# Side-chain replacements in a nanobody directed at a SIMPL domain-containing protein

The target was a SIMPL domain-containing protein: MKRMICGILVLAFSCQAAVRAEESRTISVSGHGEASAKPDMASFNVAVVTQASTAGEAMAANSSAATKVLEALKALGIAESDIRTNRLDVNPNYVNARNNEAPRITGYTATNQVFVEVRKLEDLGRVLDAVVEAGGNQLSGISFDIRDKVSLLDRARAQAVRDARRRAEIIADVAGIRVGRVMSIQESGSGGGPPVPMARAFAAVPIASGEQSLSVGVNVTYEIAE

The starting nanobody, numbered sequentially rather than by an antibody scheme, was: QVQLQESGGGLVQPGGSLRLSCAASGDIYSNDMMGWYRQAPGHQRELVAVKLGRIAAQYTESVKGRFTISRDNARKMVYLQMNSLKPEDTAVYYCNAMIFRSTDLEYDQNDYWGQGTQVTVSS

Modelled complex:
């Protein structure tokens, strides 16, 4: 039996040629999307730091003051889900010896640190005052943030995919080809975009920006049509 | 709209003291943040101190224990008491107000700056 293409493998080669013909006929492009929003929440750490001559006394004083801080936060309407303990320890205090003396323990320091989210920025000052008045004696990590980053990222994703299509069509026009169906989409990490202004771990607040940006990259492979 | 006017800068010897004042006018409330920034020649503007509430304040590390920020909400004033001044403190000091306005549907954040007052610490 003779196949129309060539030898015994012509029909099989025609089937295999259809399977193999398309692997080098694609356009691959990157797309970039960016979305911005103003911060609508703040967060901070507040620590209760107490010192005493024994570890037990330092911890007891700490527990009493930490309870007052938590009560003050709850009285201001801060939900329990917006308060998280992230540090609780007791450490000895050392003094450096003078003139050939070994270091010695002079007491103990207890630290209880909680992370707090404030959902209404206009309340931030009132919340900070209340925790300080209740016994919080170290504030750190004040930052402003966007509560719903998922919606912001979804806007950036949509823009990134539209940008990839736009780039592919520009390239296709100049190259004298057409953009076909989507063969693959891969979201690249969001960490490759330009740095955005961010709240610093110490109380550096943004000085020139009312908005924060998130960015998304995508890599899209299109089939070449014709 | 908010306007800010600094005063109290000048020339002082190392170890000396100055008190900066900032008068605010316009729509500023007790929950809006007021603070002080400084900019030395060839450097970026940096935070010095911010008054976060009636009691709460934050300071950059290099000024802790030497500078004290205070605020008089009734007079719309913010002050920076600067003690034990060092040559490194030489800069133009700017008053800043960060204004927060939010509703159920809208959030707004605006920064306002004064014109600056020169502080020079030299022997």
């Amino acid at each position: 039996m003779k196949r129309m293409i060539c030898g015994i493998l012509v029909l099989a080669f025609s089937c295999q040629a259809a399977v193999r013909a398309e692997e080098s006929r694609t356009i691959s492009v990157s797309g970039h999307g960016e979305a911005s929003a103003k911060p609508d929440m703040a967060s901070f750490n507040v620590a209760v730091v107490t010192q005493a001559s024994t570890a037990g006394e330092a911890m007891a004083a700490n527990s009493s003051a930490a309870t007052k801080v938590l009560e003050a936060l709850k009285a201001l309407g801060i939900a329990e889900s917006d308060i998280r303990t992230n540090r609780l320890d007791v450490n000895p205090n050392y003094v450096n010896a003078r003139n050939n003396e070994a270091p010695r323990i002079t007491g103990y320091t207890a630290t209880n640190q909680v992370f707090v989210e404030v959902r209404k920025l206009e309340d931030l000052g009132r919340v900070l005052d209340a925790v300080v008045e209740a016994g919080g004696n170290q504030l750190s990590g004040i930052s402003f943030d966007i509560r719903d980053k998922v919606s912001l990222l979804d806007r950036a994703r949509a823009q990134a995919v539209r940008d990839a299509r736009r780039r592919a069509e520009i390239i296709a026009d100049v190259a004298g080809i057409r953009v076909g169906r989507v063969m693959s989409i891969q979201e690249s990490g969001s960490g490759g975009g330009p740095p955005v202004p961010m709240a610093r771990a110490f109380a550096a607040v943004p000085i020139a920006s009312g908005e924060q940006s998130l960015s998304v990259g995508v890599n899209v492979t299109y089939e070449i049509a014709e | 709209q908010v306007q800010l006017q600094e005063s109290g800068g000048g020339l002082v010897q190392p170890g000396g003291s100055l008190r900066l004042s900032c008068a605010a006018s316009g729509d500023i409330y007790s929950n809006d943040m007021m603070g002080w920034y400084r900019q030395a020649p060839g450097h970026q503007r940096e935070l010095v101190a911010v008054k976060l509430g009636r009691i709460a304040a934050q300071y950059t590390e290099s000024v802790k224990g030497r500078f004290t920020i205070s605020r008089d909400n009734a007079r719309k004033m913010v002050y920076l008491q600067m003690n034990s001044l060092k040559p490194e403190d030489t800069a133009v000091y700017y008053c800043n107000a960060m204004i927060f306005r939010s509703t159920d549907l809208e959030y707004d954040q605006n920064d306002y700056w004064g014109q600056g007052t020169q502080v020079t610490v030299s022997s």

Nothing was measured in the laboratory; every structure and outcome was a computational prediction.

(1) The first candidate changed tyrosine 59 to arginine in CDR2, and was best regarded as a large downgrade to predicted binding. Tyr59 had made no steady contact with the target, yet the variant could not be placed with confidence. The contacts did not explain the loss, and the starting sequence remained the working design.

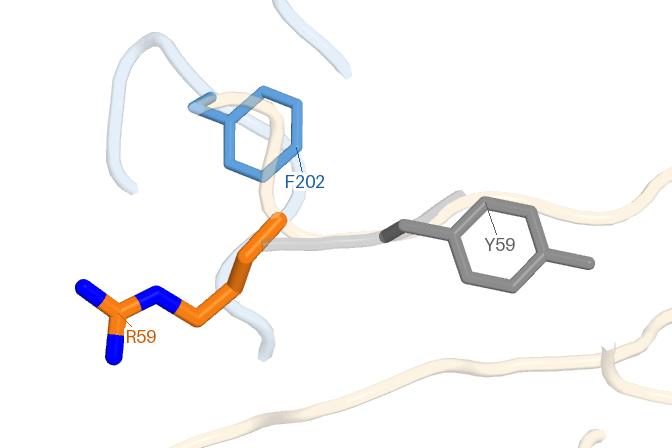
Tyrosine 59 to arginine, overlaid on the earlier pose near target Phe202, with the old side chain gray, the new one orange and the target blue. Throughout, dashed lines are the polar contacts of just the one model drawn; the discussion ignores those that don't recur across predictions.

(2) With tyrosine 107 changed to tryptophan in CDR3, the nanobody was predicted to bind worse. Tyr107 had rested against target Lys38, Pro39 and Leu121 and hydrogen-bonded to the Pro39 backbone. The variant had no reliable pose, perhaps because the larger ring, which lacks a hydroxyl, fitted this patch poorly.

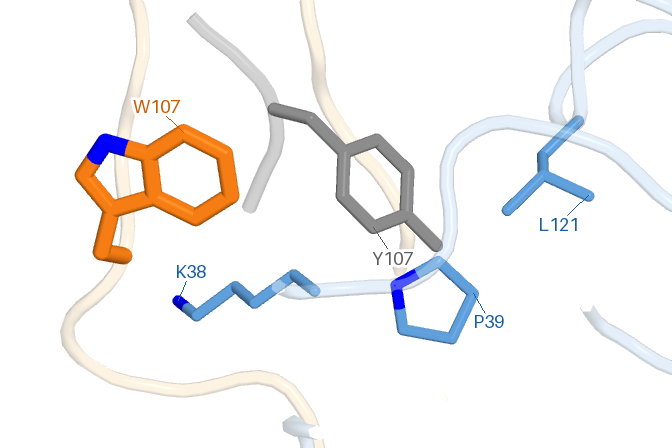
Tyrosine 107 to tryptophan, overlaid on the earlier pose beside target Lys38, Pro39 and Leu121.

(3) Changing arginine 54 to asparagine in CDR2 and phenylalanine 100 to tyrosine in CDR3 gave, by the model's reckoning, a far weaker binder. Arg54 had formed a salt bridge with target Glu133, while Phe100 had lain against target Leu121 and Phe144. No dependable pose emerged. Either the lost charge or a new hydroxyl among hydrophobic neighbours could have been responsible.

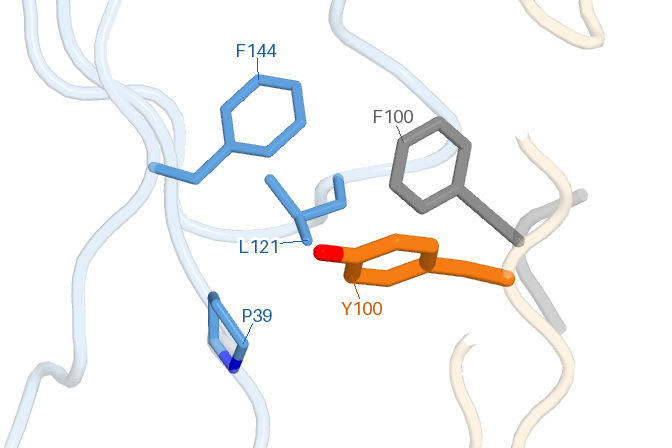
Phenylalanine 100 to tyrosine, overlaid on the earlier pose with target Pro39, Leu121 and Phe144.

(4) Isoleucine 55 to lysine in CDR2, with aspartate 108 to glutamine in CDR3, amounted to a predicted downgrade. Ile55 had packed against Val132 and Glu133 on a target helix, and Asp108 had formed a salt bridge with target Lys38. The candidate, whose placement was uncertain, gave up both a hydrophobic side chain and a charge pair, so their effects could not be separated.

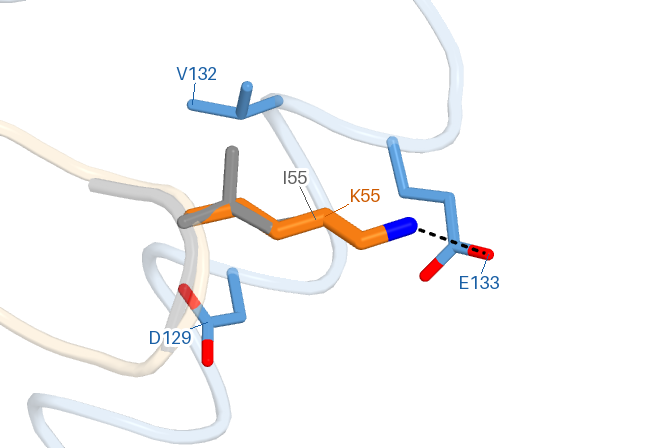
Isoleucine 55 to lysine, with target Asp129, Val132 and Glu133.

(5) With leucine 52 changed to valine and glycine 53 to glutamine, both in CDR2, binding was expected to be far worse. Leu52 had contacted target Leu128, and Gly53 had grazed target Gly125 and Asp129. No convincing complex was obtained. Valine may have been too short to reach its partner, or glutamine too long to sit so near the helix.

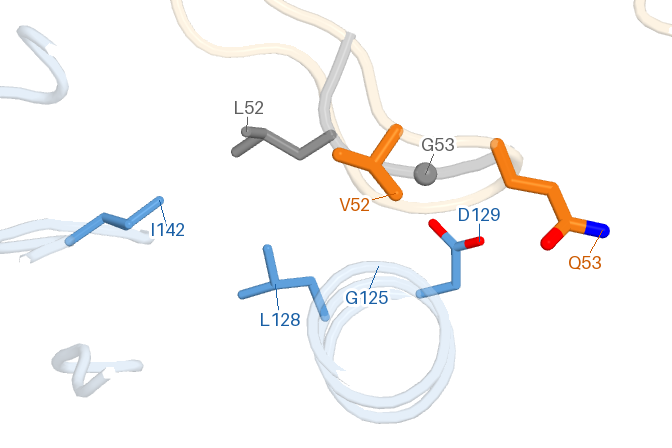
Leucine 52 to valine and glycine 53 to glutamine, overlaid on the earlier pose with target Gly125, Leu128, Asp129 and Ile142.

(6) Glycine 53 to serine alone produced what the model judged a stronger binder. Where glycine had only brushed the helix, Ser53 packed against target Gly125 and hydrogen-bonded to target Asp129, suggesting that a small hydroxyl-bearing side chain suited the space beside the carboxylate. The pose also shifted: binder Met98 gained contact with target Ala208, and binder Ala56 lost its backbone hydrogen bond to Asp129. This candidate became the working design.

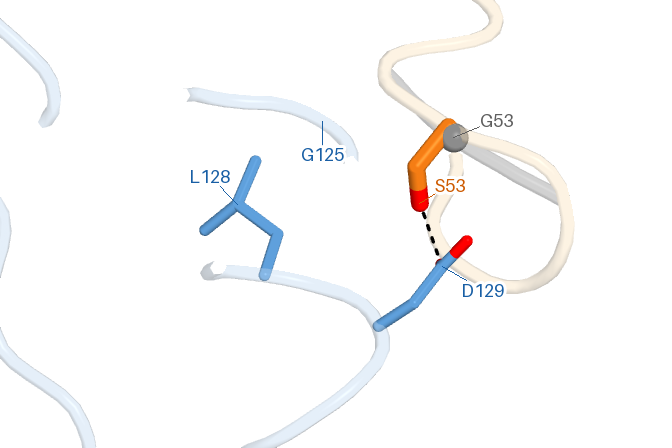
Glycine 53 to serine, with target Gly125, Leu128 and Asp129.

(7) Serine 102 to asparagine in CDR3 could be considered about neutral for predicted binding. Ser102 had only skimmed target Glu122 in the working design, and asparagine found no steady partner, so little seemed to be at stake. Contact with target Ala208 passed from binder Met98 to framework Trp113. The replacement was not kept.

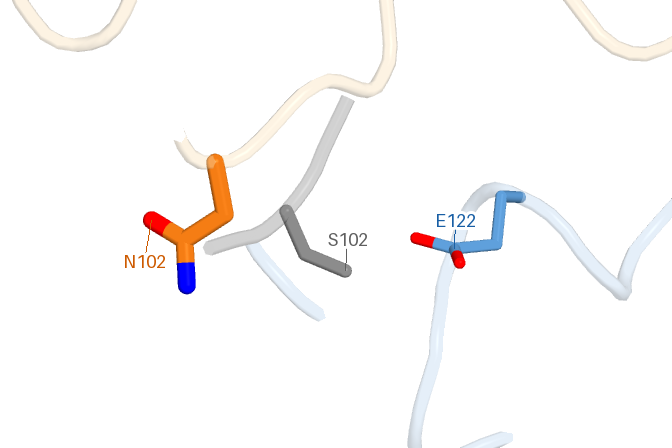
Serine 102 to asparagine, with target Glu122.

(8) With arginine 54 changed to tryptophan, the nanobody was predicted to bind far worse. Arg54 had supplied a backbone hydrogen bond to target Asp129 as well as the salt bridge to Glu133, and the variant had no credible pose. Both candidates lacking this arginine had fared badly, consistent with a need for positive charge beside the acidic helix, although tryptophan's bulk may also have mattered.

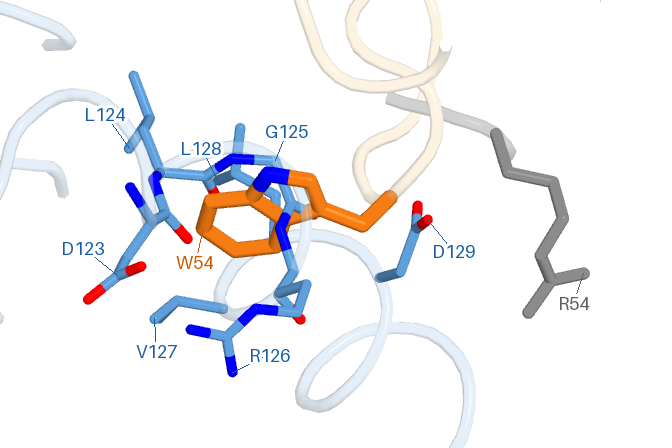
Arginine 54 to tryptophan, overlaid on the earlier pose along target residues Asp123 to Asp129.

(9) Tyrosine 59 to phenylalanine gave, in the model's estimate, about as good a binder as the working design, and was not adopted. Neither ring touched the target consistently. Set against the arginine result, this suggested that the hydroxyl was dispensable, while an uncharged aromatic ring might support the nanobody's own structure.

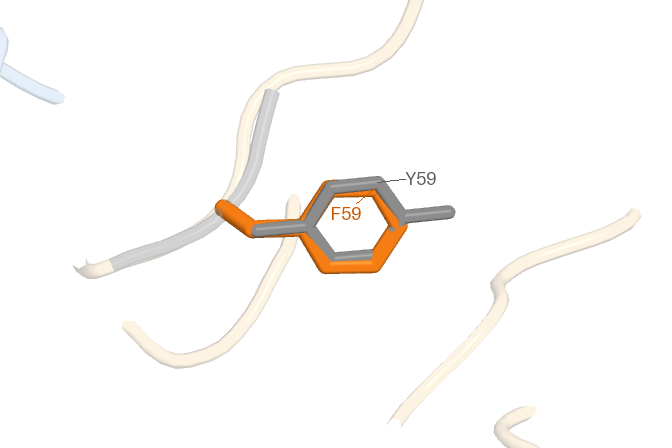
Tyrosine 59 to phenylalanine, with the old binder overlaid on the new pose and no target residue close enough to draw.

(10) Methionine 98 to valine and asparagine 110 to alanine, both in CDR3, together represented a predicted upgrade. Met98 had packed against target Phe144 and Ala208, whereas Val98 lightly touched target Ile207 and Ala208. Ala110 lost the asparagine's marginal contact with target Lys38, and binder Tyr107 gained packing against target Glu122. The sparser contacts at the replaced positions did not explain the gain, and neither replacement could be credited alone. Both were carried forward.

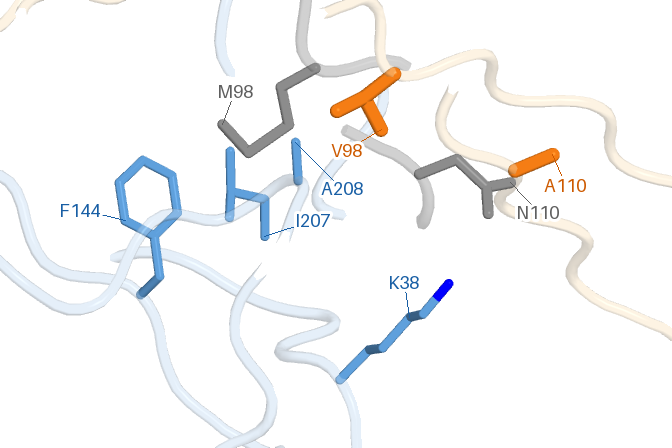
Methionine 98 to valine and asparagine 110 to alanine, with target Lys38, Phe144, Ile207 and Ala208.

(11) With isoleucine 55 changed to leucine, modelled binding was far worse. Ile55 had lain against target Asp129, Val132 and Glu133, its backbone hydrogen-bonded to Asp129, but the leucine variant could not be positioned reliably. Since the two residues differ chiefly in branching, and the lysine candidate had also lost ground, the site appeared to require isoleucine's shape as well as its hydrophobicity.

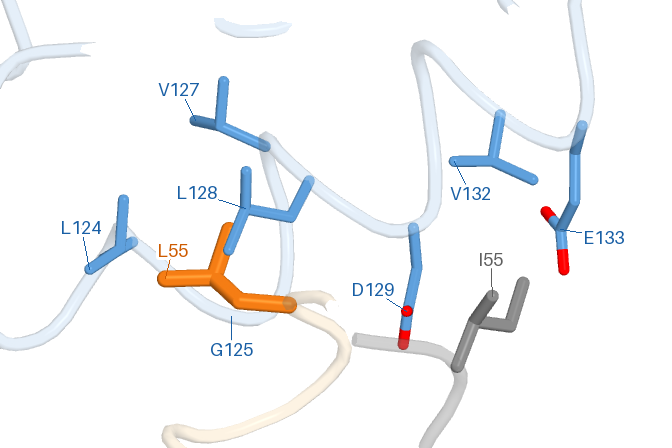
Isoleucine 55 to leucine, overlaid on the earlier pose near target Leu128, Asp129, Val132 and Glu133.

(12) Changing leucine 52 to methionine and alanine 56 to glutamine in CDR2 yielded, by the model's reckoning, a far weaker binder. Both original residues had touched target Leu128, and Leu52 had also reached target Ile142. No trustworthy pose remained. A flexible methionine or a long, polar glutamine might each have matched this hydrophobic surface poorly.

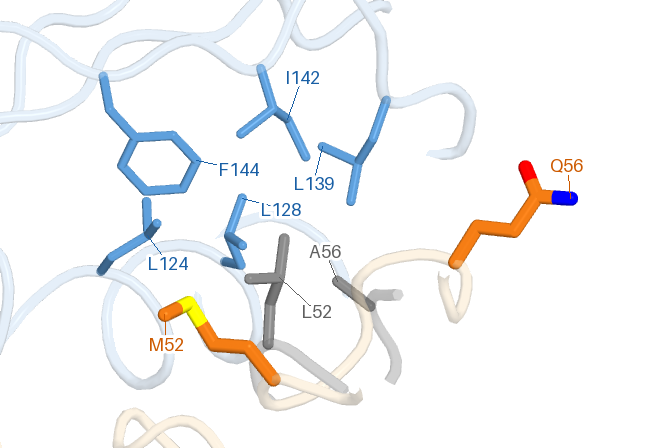
Leucine 52 to methionine and alanine 56 to glutamine, with target Leu124, Leu128, Leu139, Ile142 and Phe144.

(13) Serine 53 to aspartate in CDR2, with glutamine 109 to aspartate in CDR3, counted as a large predicted downgrade. Ser53 had hydrogen-bonded to target Asp129, whereas Gln109 had only grazed target Lys38, Pro39 and Leu121. Repulsion between the new Asp53 and target Asp129 was a plausible cause, but the pose was unresolved and the second replacement could have contributed.

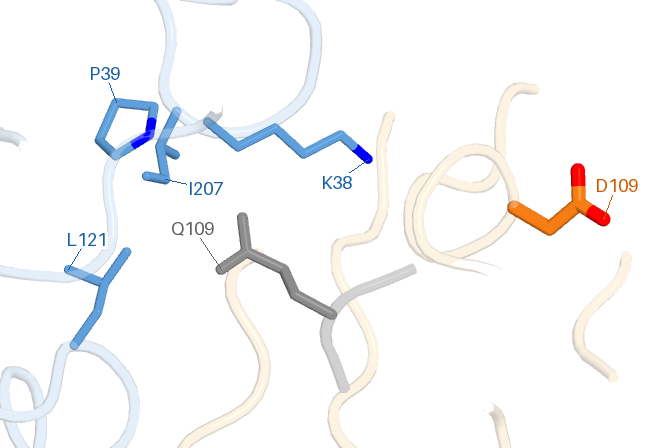
Glutamine 109 to aspartate, overlaid on the earlier pose with target Lys38, Pro39, Leu121 and Ile207.

(14) With valine 98 changed to alanine and tyrosine 107 to proline, the nanobody was expected to bind worse. Position 98 lost its light touch on target Ile207 and Ala208, and neither position 107 nor binder Phe100 packed against target Glu122 any longer. The smaller side chains probably covered less of the target, and proline may also have reshaped CDR3.

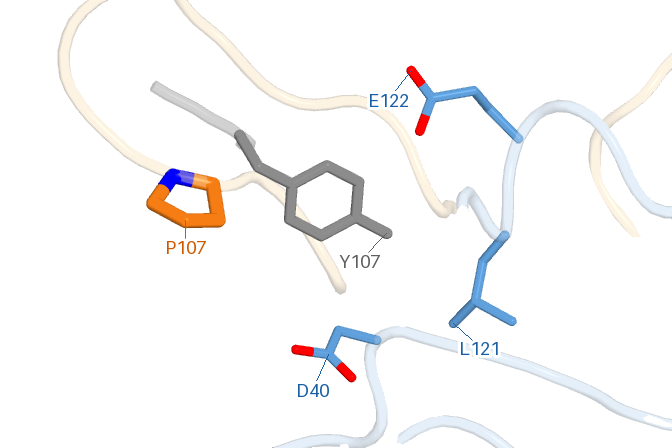
Tyrosine 107 to proline, with target Asp40, Leu121 and Glu122.

(15) Alanine 56 to valine gave a stronger binder than the working design, as the model assessed it, and was retained. Val56 kept the contact with target Leu128 and added Leu139 on a target strand. A modestly larger nonpolar side chain presumably filled the space between helix and strand better. The gain came even though binder Tyr107 lost its packing against target Glu122.

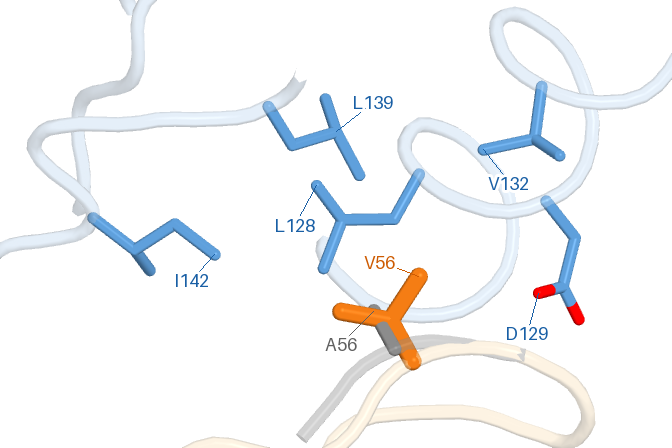
Alanine 56 to valine, with target Leu128, Asp129, Val132, Leu139 and Ile142.

(16) Tyrosine 29 to serine and methionine 33 to isoleucine, both in CDR1, were together about neutral for predicted binding. Position 29 had no steady target contact in either form. Met33 had rested against target Leu124 and Phe144, and Ile33 did not, which suggested that this packing was not essential. The working design was left unchanged.

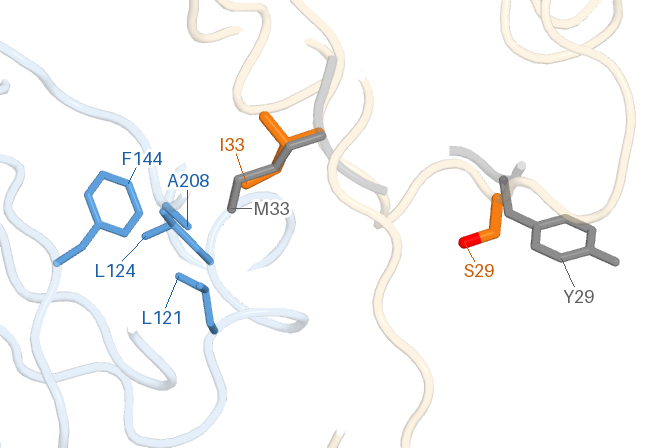
Tyrosine 29 to serine and methionine 33 to isoleucine, with target Leu121, Leu124, Phe144 and Ala208.

The best design overall was candidate 15, which combined glycine 53 to serine, alanine 56 to valine, methionine 98 to valine and asparagine 110 to alanine. It was predicted to bind far better than the starting nanobody, although its interface was modelled with only moderate confidence.

Its sequence was: QVQLQESGGGLVQPGGSLRLSCAASGDIYSNDMMGWYRQAPGHQRELVAVKLSRIVAQYTESVKGRFTISRDNARKMVYLQMNSLKPEDTAVYYCNAVIFRSTDLEYDQADYWGQGTQVTVSS

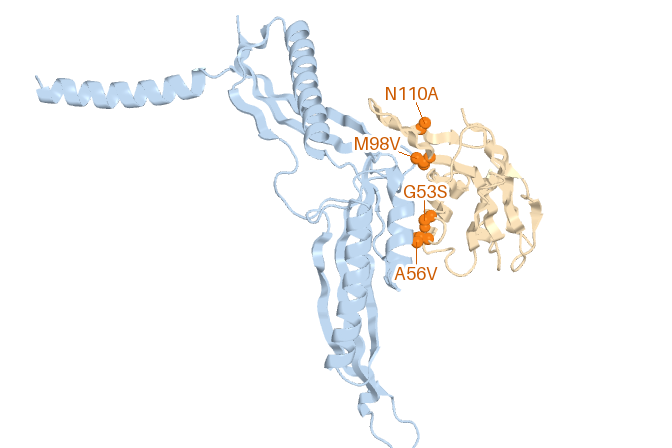
The final complex, with the target pale blue, the binder pale orange and the side chains that differ from the start as orange spheres.

Taken together, the predictions favored a CDR2 closely fitted to the target helix from Gly125 to Glu133. On the acidic side, they favored a small hydrogen-bonding Ser53 facing target Asp129 and a positive Arg54 facing target Glu133. On the hydrophobic side, they favored branched nonpolar residues: Leu52 against target Leu128 and Ile142, Ile55 against target Val132, and Val56 against target Leu128 and Leu139. CDR3 extended the final interface, with Phe100 on target Leu121 and Glu122, and with Val98, favored in combination with Ala110, on the target loop at Ala208 and Ser209.

In the binder, the predictions disfavored tryptophan at 54 or 107, arginine in place of the aromatic ring at 59, and even the conservative leucine at 55. Less certainly, because the evidence came from paired replacements, they also argued against replacing Leu52, placing a long or acidic side chain at 53, or introducing a long polar one at 56.